Scientist: The target is a DUF6150 family protein from Flavobacterium, possibly one domain of it: MKKILFTTCFLISFCGYSQEYHIDNTNINSFKVYEVNAPEQADVFVFFVKNKGQINKKYCWFIGKRTATSSPIRYVYFPQQADLKIYRVKIKEQAGYKKGG

The starting binder is an antibody Fv: VH: EVTLKESGPALVKPTQTLTLTCTFSGFSLSTDEVGVGWIRQPPGKALEWLANIYSEDFKFYNPSLKNRLTISKDTSKNQVVLTMTNMDPVDTATYYCARIGSGRLGVWGQGTMVTVSS VL: DIQMTQSPSSLSASVGDRVTITCLASEDISDGLAWYQQKPGKAPKLLIYAADNLQSGVPSRFSGSGSGTDYTLTISSLQPEDFATYYCQQHRKSSWTFGGGTKVEIK

In silico complex, binder last:
Amino acid sequence: MKKILFTTCFLISFCGYSQEYHIDNTNINSFKVYEVNAPEQADVFVFFVKNKGQINKKYCWFIGKRTATSSPIRYVYFPQQADLKIYRVKIKEQAGYKKGG
Amino acid sequence: EVTLKESGPALVKPTQTLTLTCTFSGFSLSTDEVGVGWIRQPPGKALEWLANIYSEDFKFYNPSLKNRLTISKDTSKNQVVLTMTNMDPVDTATYYCARIGSGRLGVWGQGTMVTVSS
Amino acid sequence: DIQMTQSPSSLSASVGDRVTITCLASEDISDGLAWYQQKPGKAPKLLIYAADNLQSGVPSRFSGSGSGTDYTLTISSLQPEDFATYYCQQHRKSSWTFGGGTKVEIK
Repeated sequence: MKKILFTTCFLISFCGYSQEYHIDNTNINSFKVYEVNAPEQADVFVFFVKNKGQINKKYCWFIGKRTATSSPIRYVYFPQQADLKIYRVKIKEQAGYKKGG
Repeated sequence: EVTLKESGPALVKPTQTLTLTCTFSGFSLSTDEVGVGWIRQPPGKALEWLANIYSEDFKFYNPSLKNRLTISKDTSKNQVVLTMTNMDPVDTATYYCARIGSGRLGVWGQGTMVTVSS
Repeated sequence: DIQMTQSPSSLSASVGDRVTITCLASEDISDGLAWYQQKPGKAPKLLIYAADNLQSGVPSRFSGSGSGTDYTLTISSLQPEDFATYYCQQHRKSSWTFGGGTKVEIK
């Protein structure tokens, strides 16, 4: 049981699926997002959690202070600049839904 | 120098469709990372955002007006067109177009007053 | 849809006063906020973008501050030309919203 959970967490974390971010508007390498107000305009649905302990799947994001495990993110002002267009959902089970599939 | 100018009818009857044109210069919606937005202001009241269009033809609308608004661009003419259907006296306002740069409205047209009345 | 509550709706102040205008967002907008000044009969003018960045050509007596849901425009020493209505605007999401405005009157 611990071995399976550790392996899953290690693979997810090692593959860059930290889901823990900090805002860094000055970093050229920050992951760029654009938040849309309609689900059909988004690439994926995201659920925001209140602390990193509540992260339990991909696209459940915690944005907080910079830590050793957080990744830089910034909200861009032009949709064409974004690496990902996101739609914020209020139900955790909806996180990760992608249009067309 | 960046400039924008709104044009269209000053008077529209209720139920008619309003068409406004924003003609701009000093930037390009085909090559620049930029957009054009439309904002209105009823007399003595607050600003209300209507719609944005960007160089990559991304379009976004005020959700409360979405079914009434259409935004388009003609990059060869440096124009953006806003159409608003089923006009009502409450839509009486000054209509502005503005250049969008980095999430802000840095340059505005002078505005055009549109009155909706019988 | 993000609601922007701006306060006060109006204020009167003397030349030289420090003026503070607040804007409260219904959810975290992560510094995605701009401030505009509008004088009667004129189009709005951008003052502050990204919460605390002064637009080129705007006097240094204007400043923006805040984070999360709470944002403030400050005029450190009010001048006669600062008589205007001020608006905040969030640009965090694709759907933009303005505050209700604050009318500043000079006594």

Where do they meet?

Colleague: Mainly along two target stretches, Tyr34 to Gln41 and the aromatic-rich Tyr75 to Gln81. Binder residues carry HC or LC, for heavy or light chain, and unprefixed residues are the target's. Numbering is sequential along each chain. The structures and outcomes are computed, so treat them as plausible estimates rather than measurements.

Scientist: What does the first round, HC Ser102Glu with LC Gly32Gln, do?

Colleague: It outperforms the start in silico and becomes the incumbent, the design to beat. HC Glu102 lies against loop residue Tyr77, as serine did. LC Gly32 had no steady contact, whereas glutamine reaches Tyr77 and hydrogen-bonds to the Tyr75 backbone. That reach may help, but neither mutation can be credited alone.

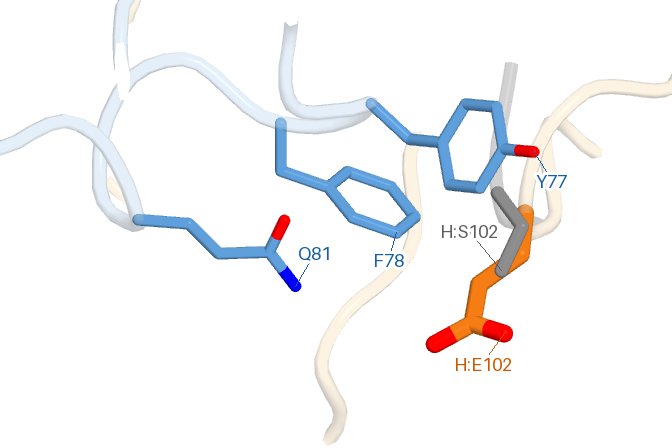
HC Ser102Glu, with the old side chain gray, the new one orange, and target Tyr77, Phe78 and Gln81 blue. Only one of the repeated predictions is pictured each time, with dashes for its possible hydrogen bonds; only those that persist from model to model count as bonds in the text.

Scientist: And HC Tyr54Trp, in CDR-H2?

Colleague: It comes out far behind in the prediction. The tyrosine rests on Phe78 and Pro79, and with tryptophan the binder cannot be placed reliably. Perhaps the larger ring does not fit.

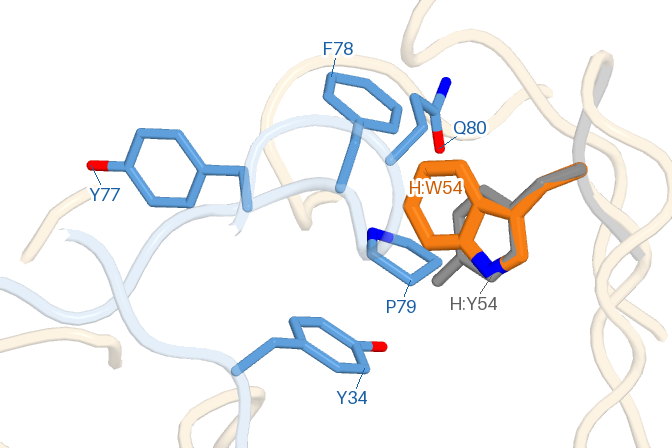
HC Tyr54Trp overlaid on the earlier pose, near target Phe78 and Pro79.

Scientist: What about HC Ser55Phe, next door?

Colleague: That underperforms in silico. Serine had no steady contact, while phenylalanine touches Phe78 and Gln80 and bonds to Gln80 through its backbone. However, HC Glu33 loses its contacts with Phe78 and Gln81, so the ring may displace more than it adds.

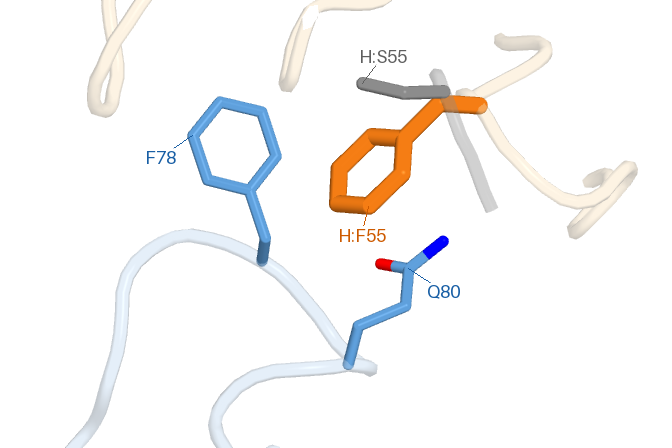
HC Ser55Phe with target Phe78 and Gln80.

Scientist: How does LC Glu27Asp fare in CDR-L1?

Colleague: It is predicted to be neutral, so the incumbent stays. The shorter acid keeps the salt bridge to Arg88 and no longer sits near the like-charged Glu35, with no evident benefit.

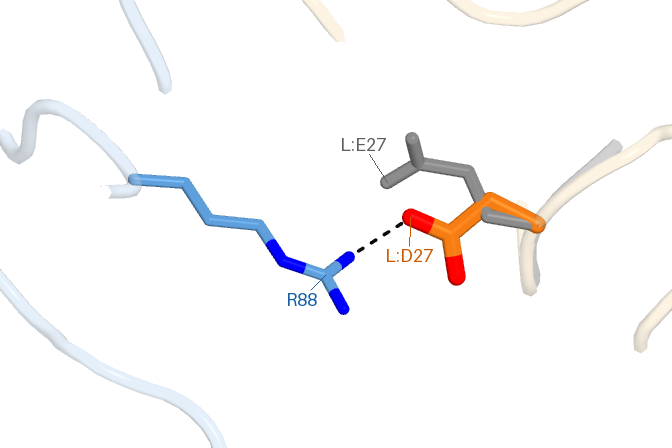
LC Glu27Asp with target Arg88.

Scientist: Suppose CDR-L3 takes both LC His91Ser and LC Ser94Asn?

Colleague: The pair is predicted to be strongly deleterious, leaving no dependable binding arrangement. LC His91 lay against Tyr77, while LC Ser94 touched Tyr34 and hydrogen-bonded to the backbones of Glu35 and Asn37. Either mutation, or both, could be responsible.

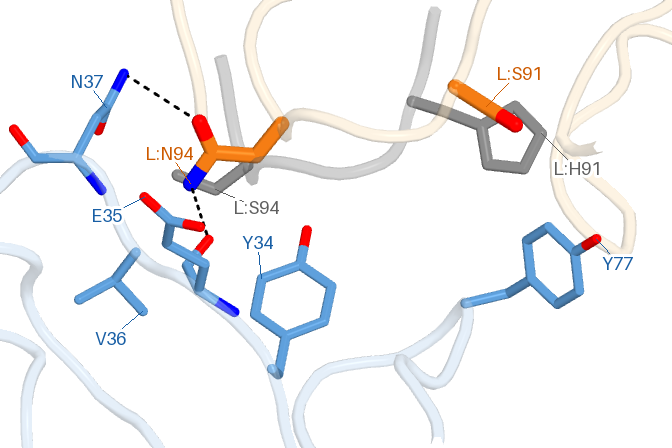
LC His91Ser and LC Ser94Asn with target Tyr34, Glu35, Asn37 and Tyr77.

Scientist: What happens with HC Glu102Tyr, in CDR-H3?

Colleague: It underperforms badly in silico. Glutamate sat against Tyr77, and with tyrosine the modelled complex becomes uncertain. An aromatic neighbour can suit a ring, but there may be too little room here.

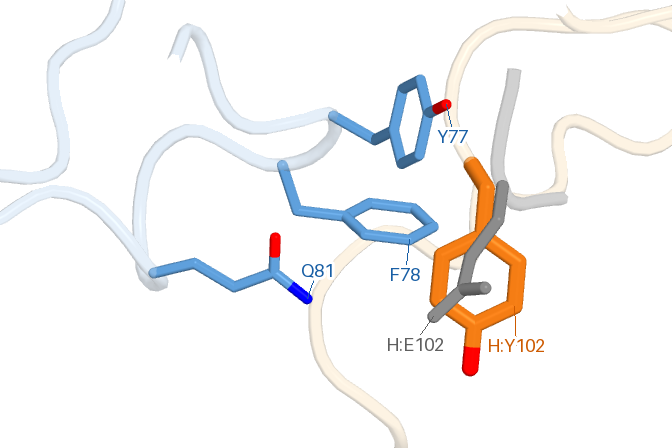
HC Glu102Tyr overlaid on the earlier pose, with target Tyr77, Phe78 and Gln81.

Scientist: And LC Ser30Tyr, in CDR-L1?

Colleague: This comes out ahead in the prediction and is carried forward. Serine only grazed Ile23, Asn25 and Tyr75, whereas tyrosine settles against Ile23, Ile63 and Tyr75. Covering that hydrophobic patch probably explains the gain, even though LC Gln32 loses its backbone hydrogen bond and shifts its packing from Tyr77 to Tyr75.

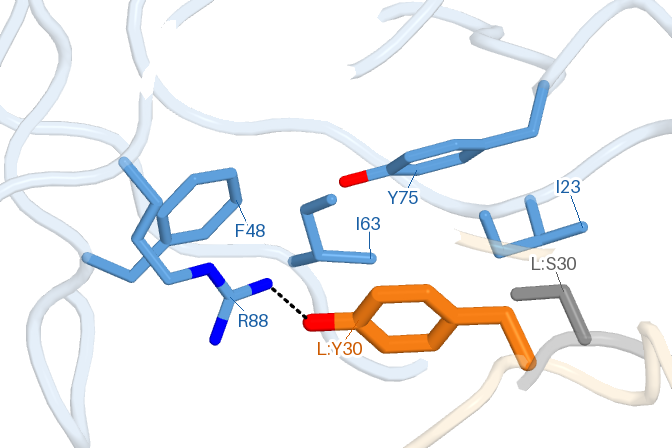
LC Ser30Tyr with target Ile23, Ile63 and Tyr75.

Scientist: What does LC His91Ser do by itself?

Colleague: It is predicted to be beneficial and joins the incumbent. Serine scarcely reaches Tyr77, where histidine rested, but LC Gln32 regains its bond to the Tyr75 backbone, HC Glu102 reaches Phe78, and HC Ser55 bonds to Gln80. A smaller residue may let the interface seat better. This casts suspicion on LC Ser94Asn in the earlier pair, although that design also lacked LC Tyr30.

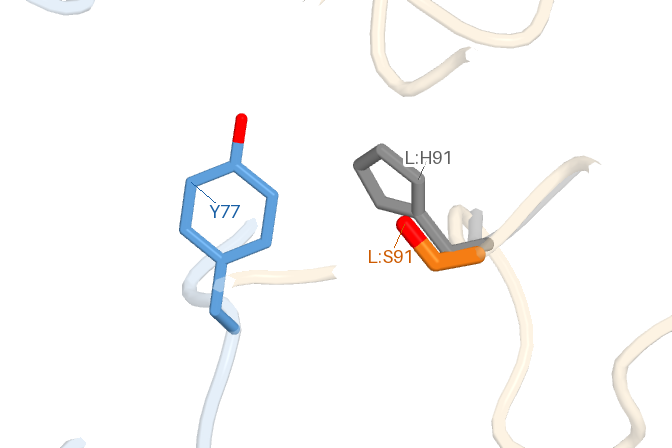
LC His91Ser with target Tyr77.

Scientist: How about HC Glu33Tyr, in CDR-H1?

Colleague: It comes out about level and is not kept. Glutamate touched Phe78 and hydrogen-bonded to Gln81; tyrosine lies against both, plus Gln80, without that bond. HC Asp32 also replaces HC Ser55 in bonding to Gln80. The trades seem to cancel.

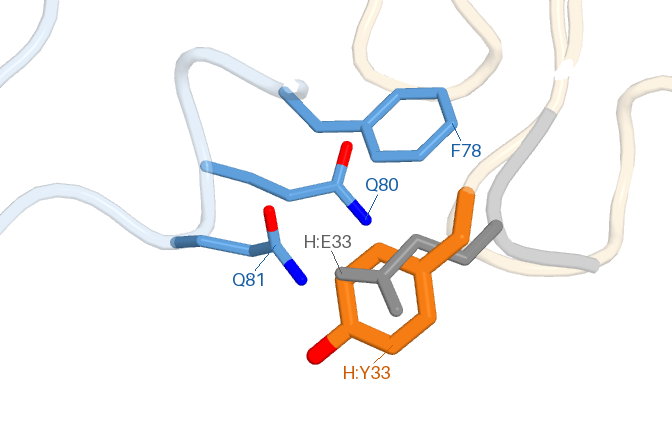
HC Glu33Tyr with target Phe78, Gln80 and Gln81.

Scientist: And LC Ala50Arg, in CDR-L2?

Colleague: The prediction is neutral, so alanine stays. Arginine lies against Tyr77, which alanine hardly reached, and the Gln80 hydrogen bond passes from HC Ser55 to HC Glu33. The added contact brings no clear advantage.

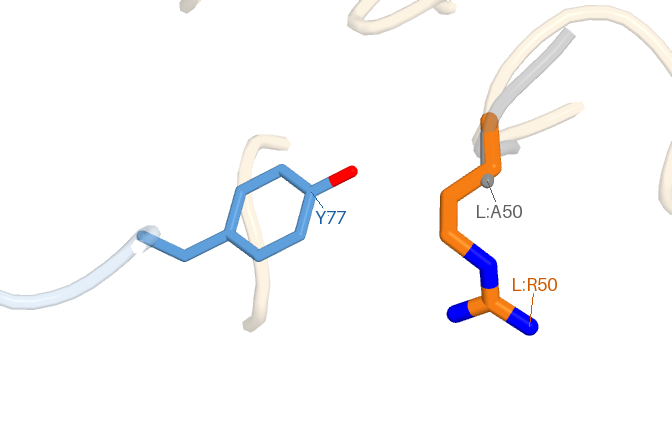
LC Ala50Arg with target Tyr77.

Scientist: What comes of HC Phe58Trp?

Colleague: It roughly ties in silico, leaving the incumbent in place. Both rings contact Pro79 and Lys85, but tryptophan exchanges Gln80 for Gln41, and HC Ser55 loses its Gln80 bond. This CDR-H2 position apparently has room for either ring.

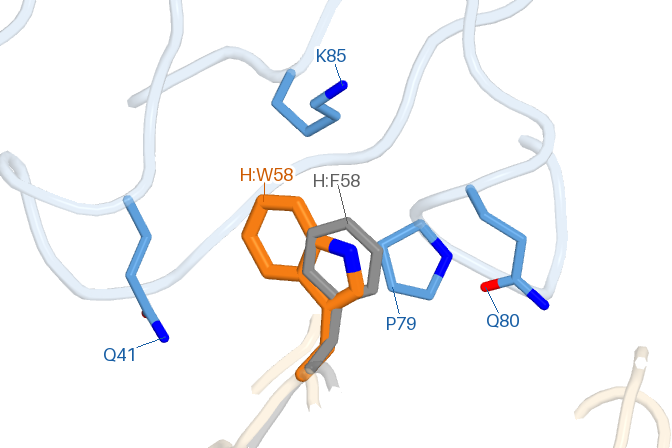
HC Phe58Trp with target Gln41, Pro79, Gln80 and Lys85.

Scientist: What about a round combining HC Tyr54Ile and LC Ser94Trp?

Colleague: That falls far behind in the prediction, with no trustworthy placement. One mutation removes the ring lying on Phe78 and Pro79. The other puts bulk where serine hydrogen-bonded to Glu35 and Asn37. Both could hurt, and their effects cannot be separated.

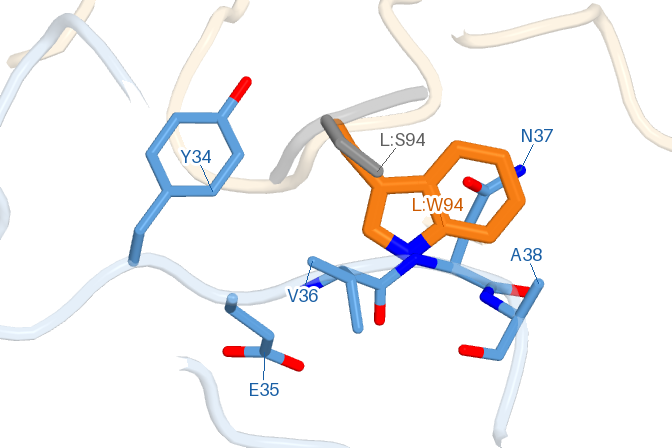
LC Ser94Trp overlaid on the earlier pose, with target Tyr34, Glu35 and Asn37.

Scientist: And HC Glu102Tyr together with LC Gln32Lys?

Colleague: They underperform severely in silico, and the binding geometry is unresolved. HC Glu102 touched Tyr77 and Phe78, while LC Gln32 touched Tyr77 and bonded to the Tyr75 backbone. The tyrosine alone already fares badly, so lysine evidently offers no rescue, though its own effect is unknown.

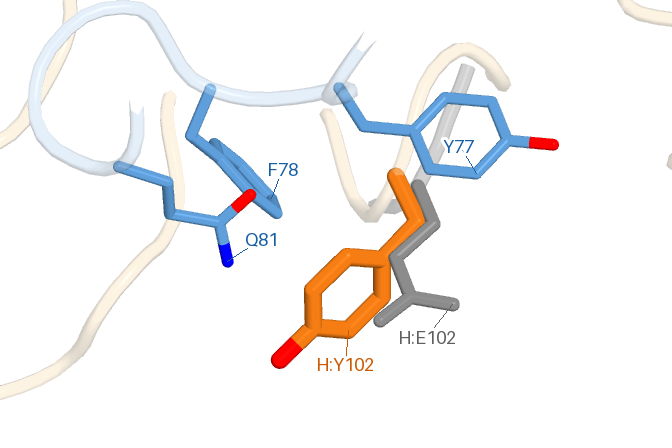
HC Glu102Tyr superimposed on the earlier pose, beside target Tyr77, Phe78 and Gln81.

Scientist: How does LC Lys93His do?

Colleague: It is predicted to be deleterious. Histidine still touches strand residue Glu35 and adds Asn37, but lysine's salt bridge to Glu35 disappears. A shorter, mostly uncharged side chain is probably a poorer partner for that acid.

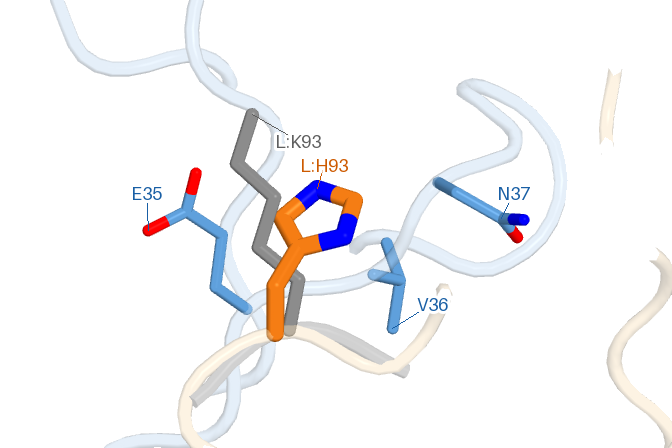
LC Lys93His with target Glu35, Val36 and Asn37.

Scientist: And its neighbour, LC Ser94Asp?

Colleague: That comes out far behind in the prediction. Aspartate keeps the bonds to the Glu35 and Asn37 backbones but loses serine's bond to the Asn37 side chain. HC Tyr61 also loses a bond to Asn37, while LC Asp1 and LC Lys93 gain bonds to it. Those exchanges hardly explain so large a drop; placing a negative charge in a close interface near Glu35 may be the cost.

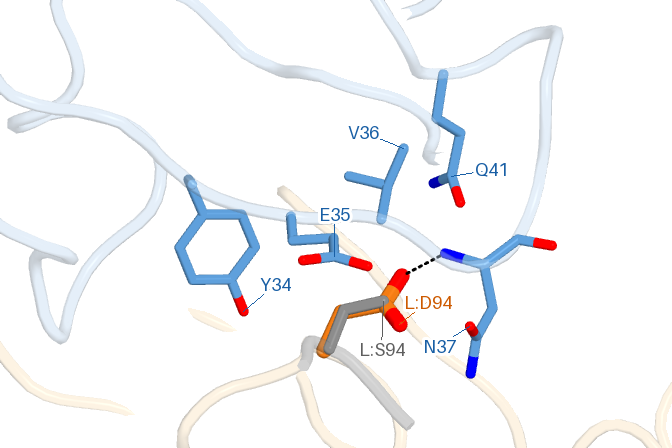
LC Ser94Asp with target Tyr34, Glu35, Val36 and Asn37.

Scientist: What does HC Gly35Asp do?

Colleague: It is predicted to be strongly deleterious. This CDR-H1 glycine just brushes Phe78, and with aspartate no reliable complex emerges. There may be no space for a side chain, particularly a charged one beside that ring.

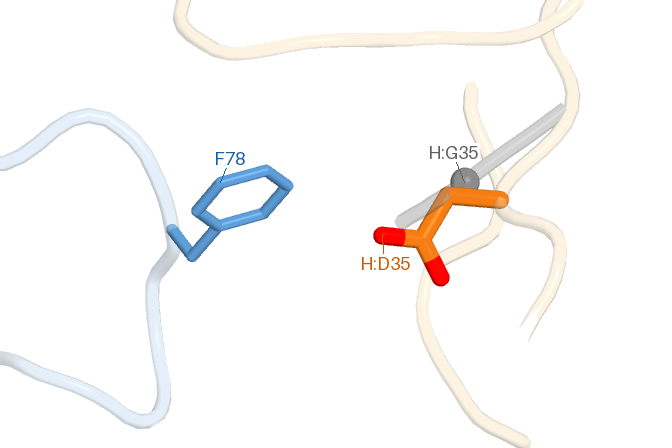
HC Gly35Asp overlaid on the earlier pose, with target Phe78.

Scientist: Which design is best overall?

Colleague: The one carrying HC Ser102Glu, LC Ser30Tyr, LC Gly32Gln and LC His91Ser. It far outperforms the start in silico, and its interface is confidently predicted. Its sequence is: VH: EVTLKESGPALVKPTQTLTLTCTFSGFSLSTDEVGVGWIRQPPGKALEWLANIYSEDFKFYNPSLKNRLTISKDTSKNQVVLTMTNMDPVDTATYYCARIGEGRLGVWGQGTMVTVSS VL: DIQMTQSPSSLSASVGDRVTITCLASEDIYDQLAWYQQKPGKAPKLLIYAADNLQSGVPSRFSGSGSGTDYTLTISSLQPEDFATYYCQQSRKSSWTFGGGTKVEIK

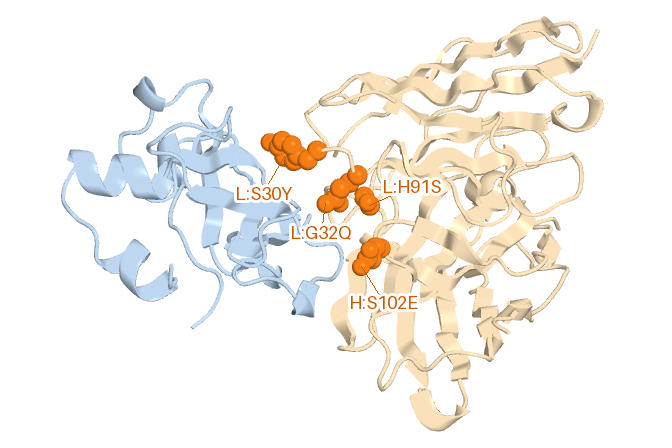
The final complex, with the target pale blue, the binder pale orange, and side chains that differ from the start as orange spheres.

Scientist: So what does this target want from a binder?

Colleague: The predictions favor aromatic rings on its hydrophobic surfaces: LC Tyr30 on Ile23, Ile63 and Tyr75, HC Tyr54 on Phe78 and Pro79, and phenylalanine or tryptophan at HC 58. HC Phe60 also covers Tyr34, Val36 and Pro79, though no round tests it. Around Tyr77, they favor the flexible, polar pair HC Glu102 and LC Gln32, with a small serine at LC 91. Along Glu35 to Asn37, they favor a positive LC Lys93 and a small, uncharged, hydrogen-bonding LC Ser94.

They disfavor tryptophan at HC 54, phenylalanine at HC 55, tyrosine at HC 102, aspartate at HC 35 or LC 94, and losing the LC Lys93 salt bridge. Extra contact alone, as at HC 33 or LC 50, brings no predicted gain.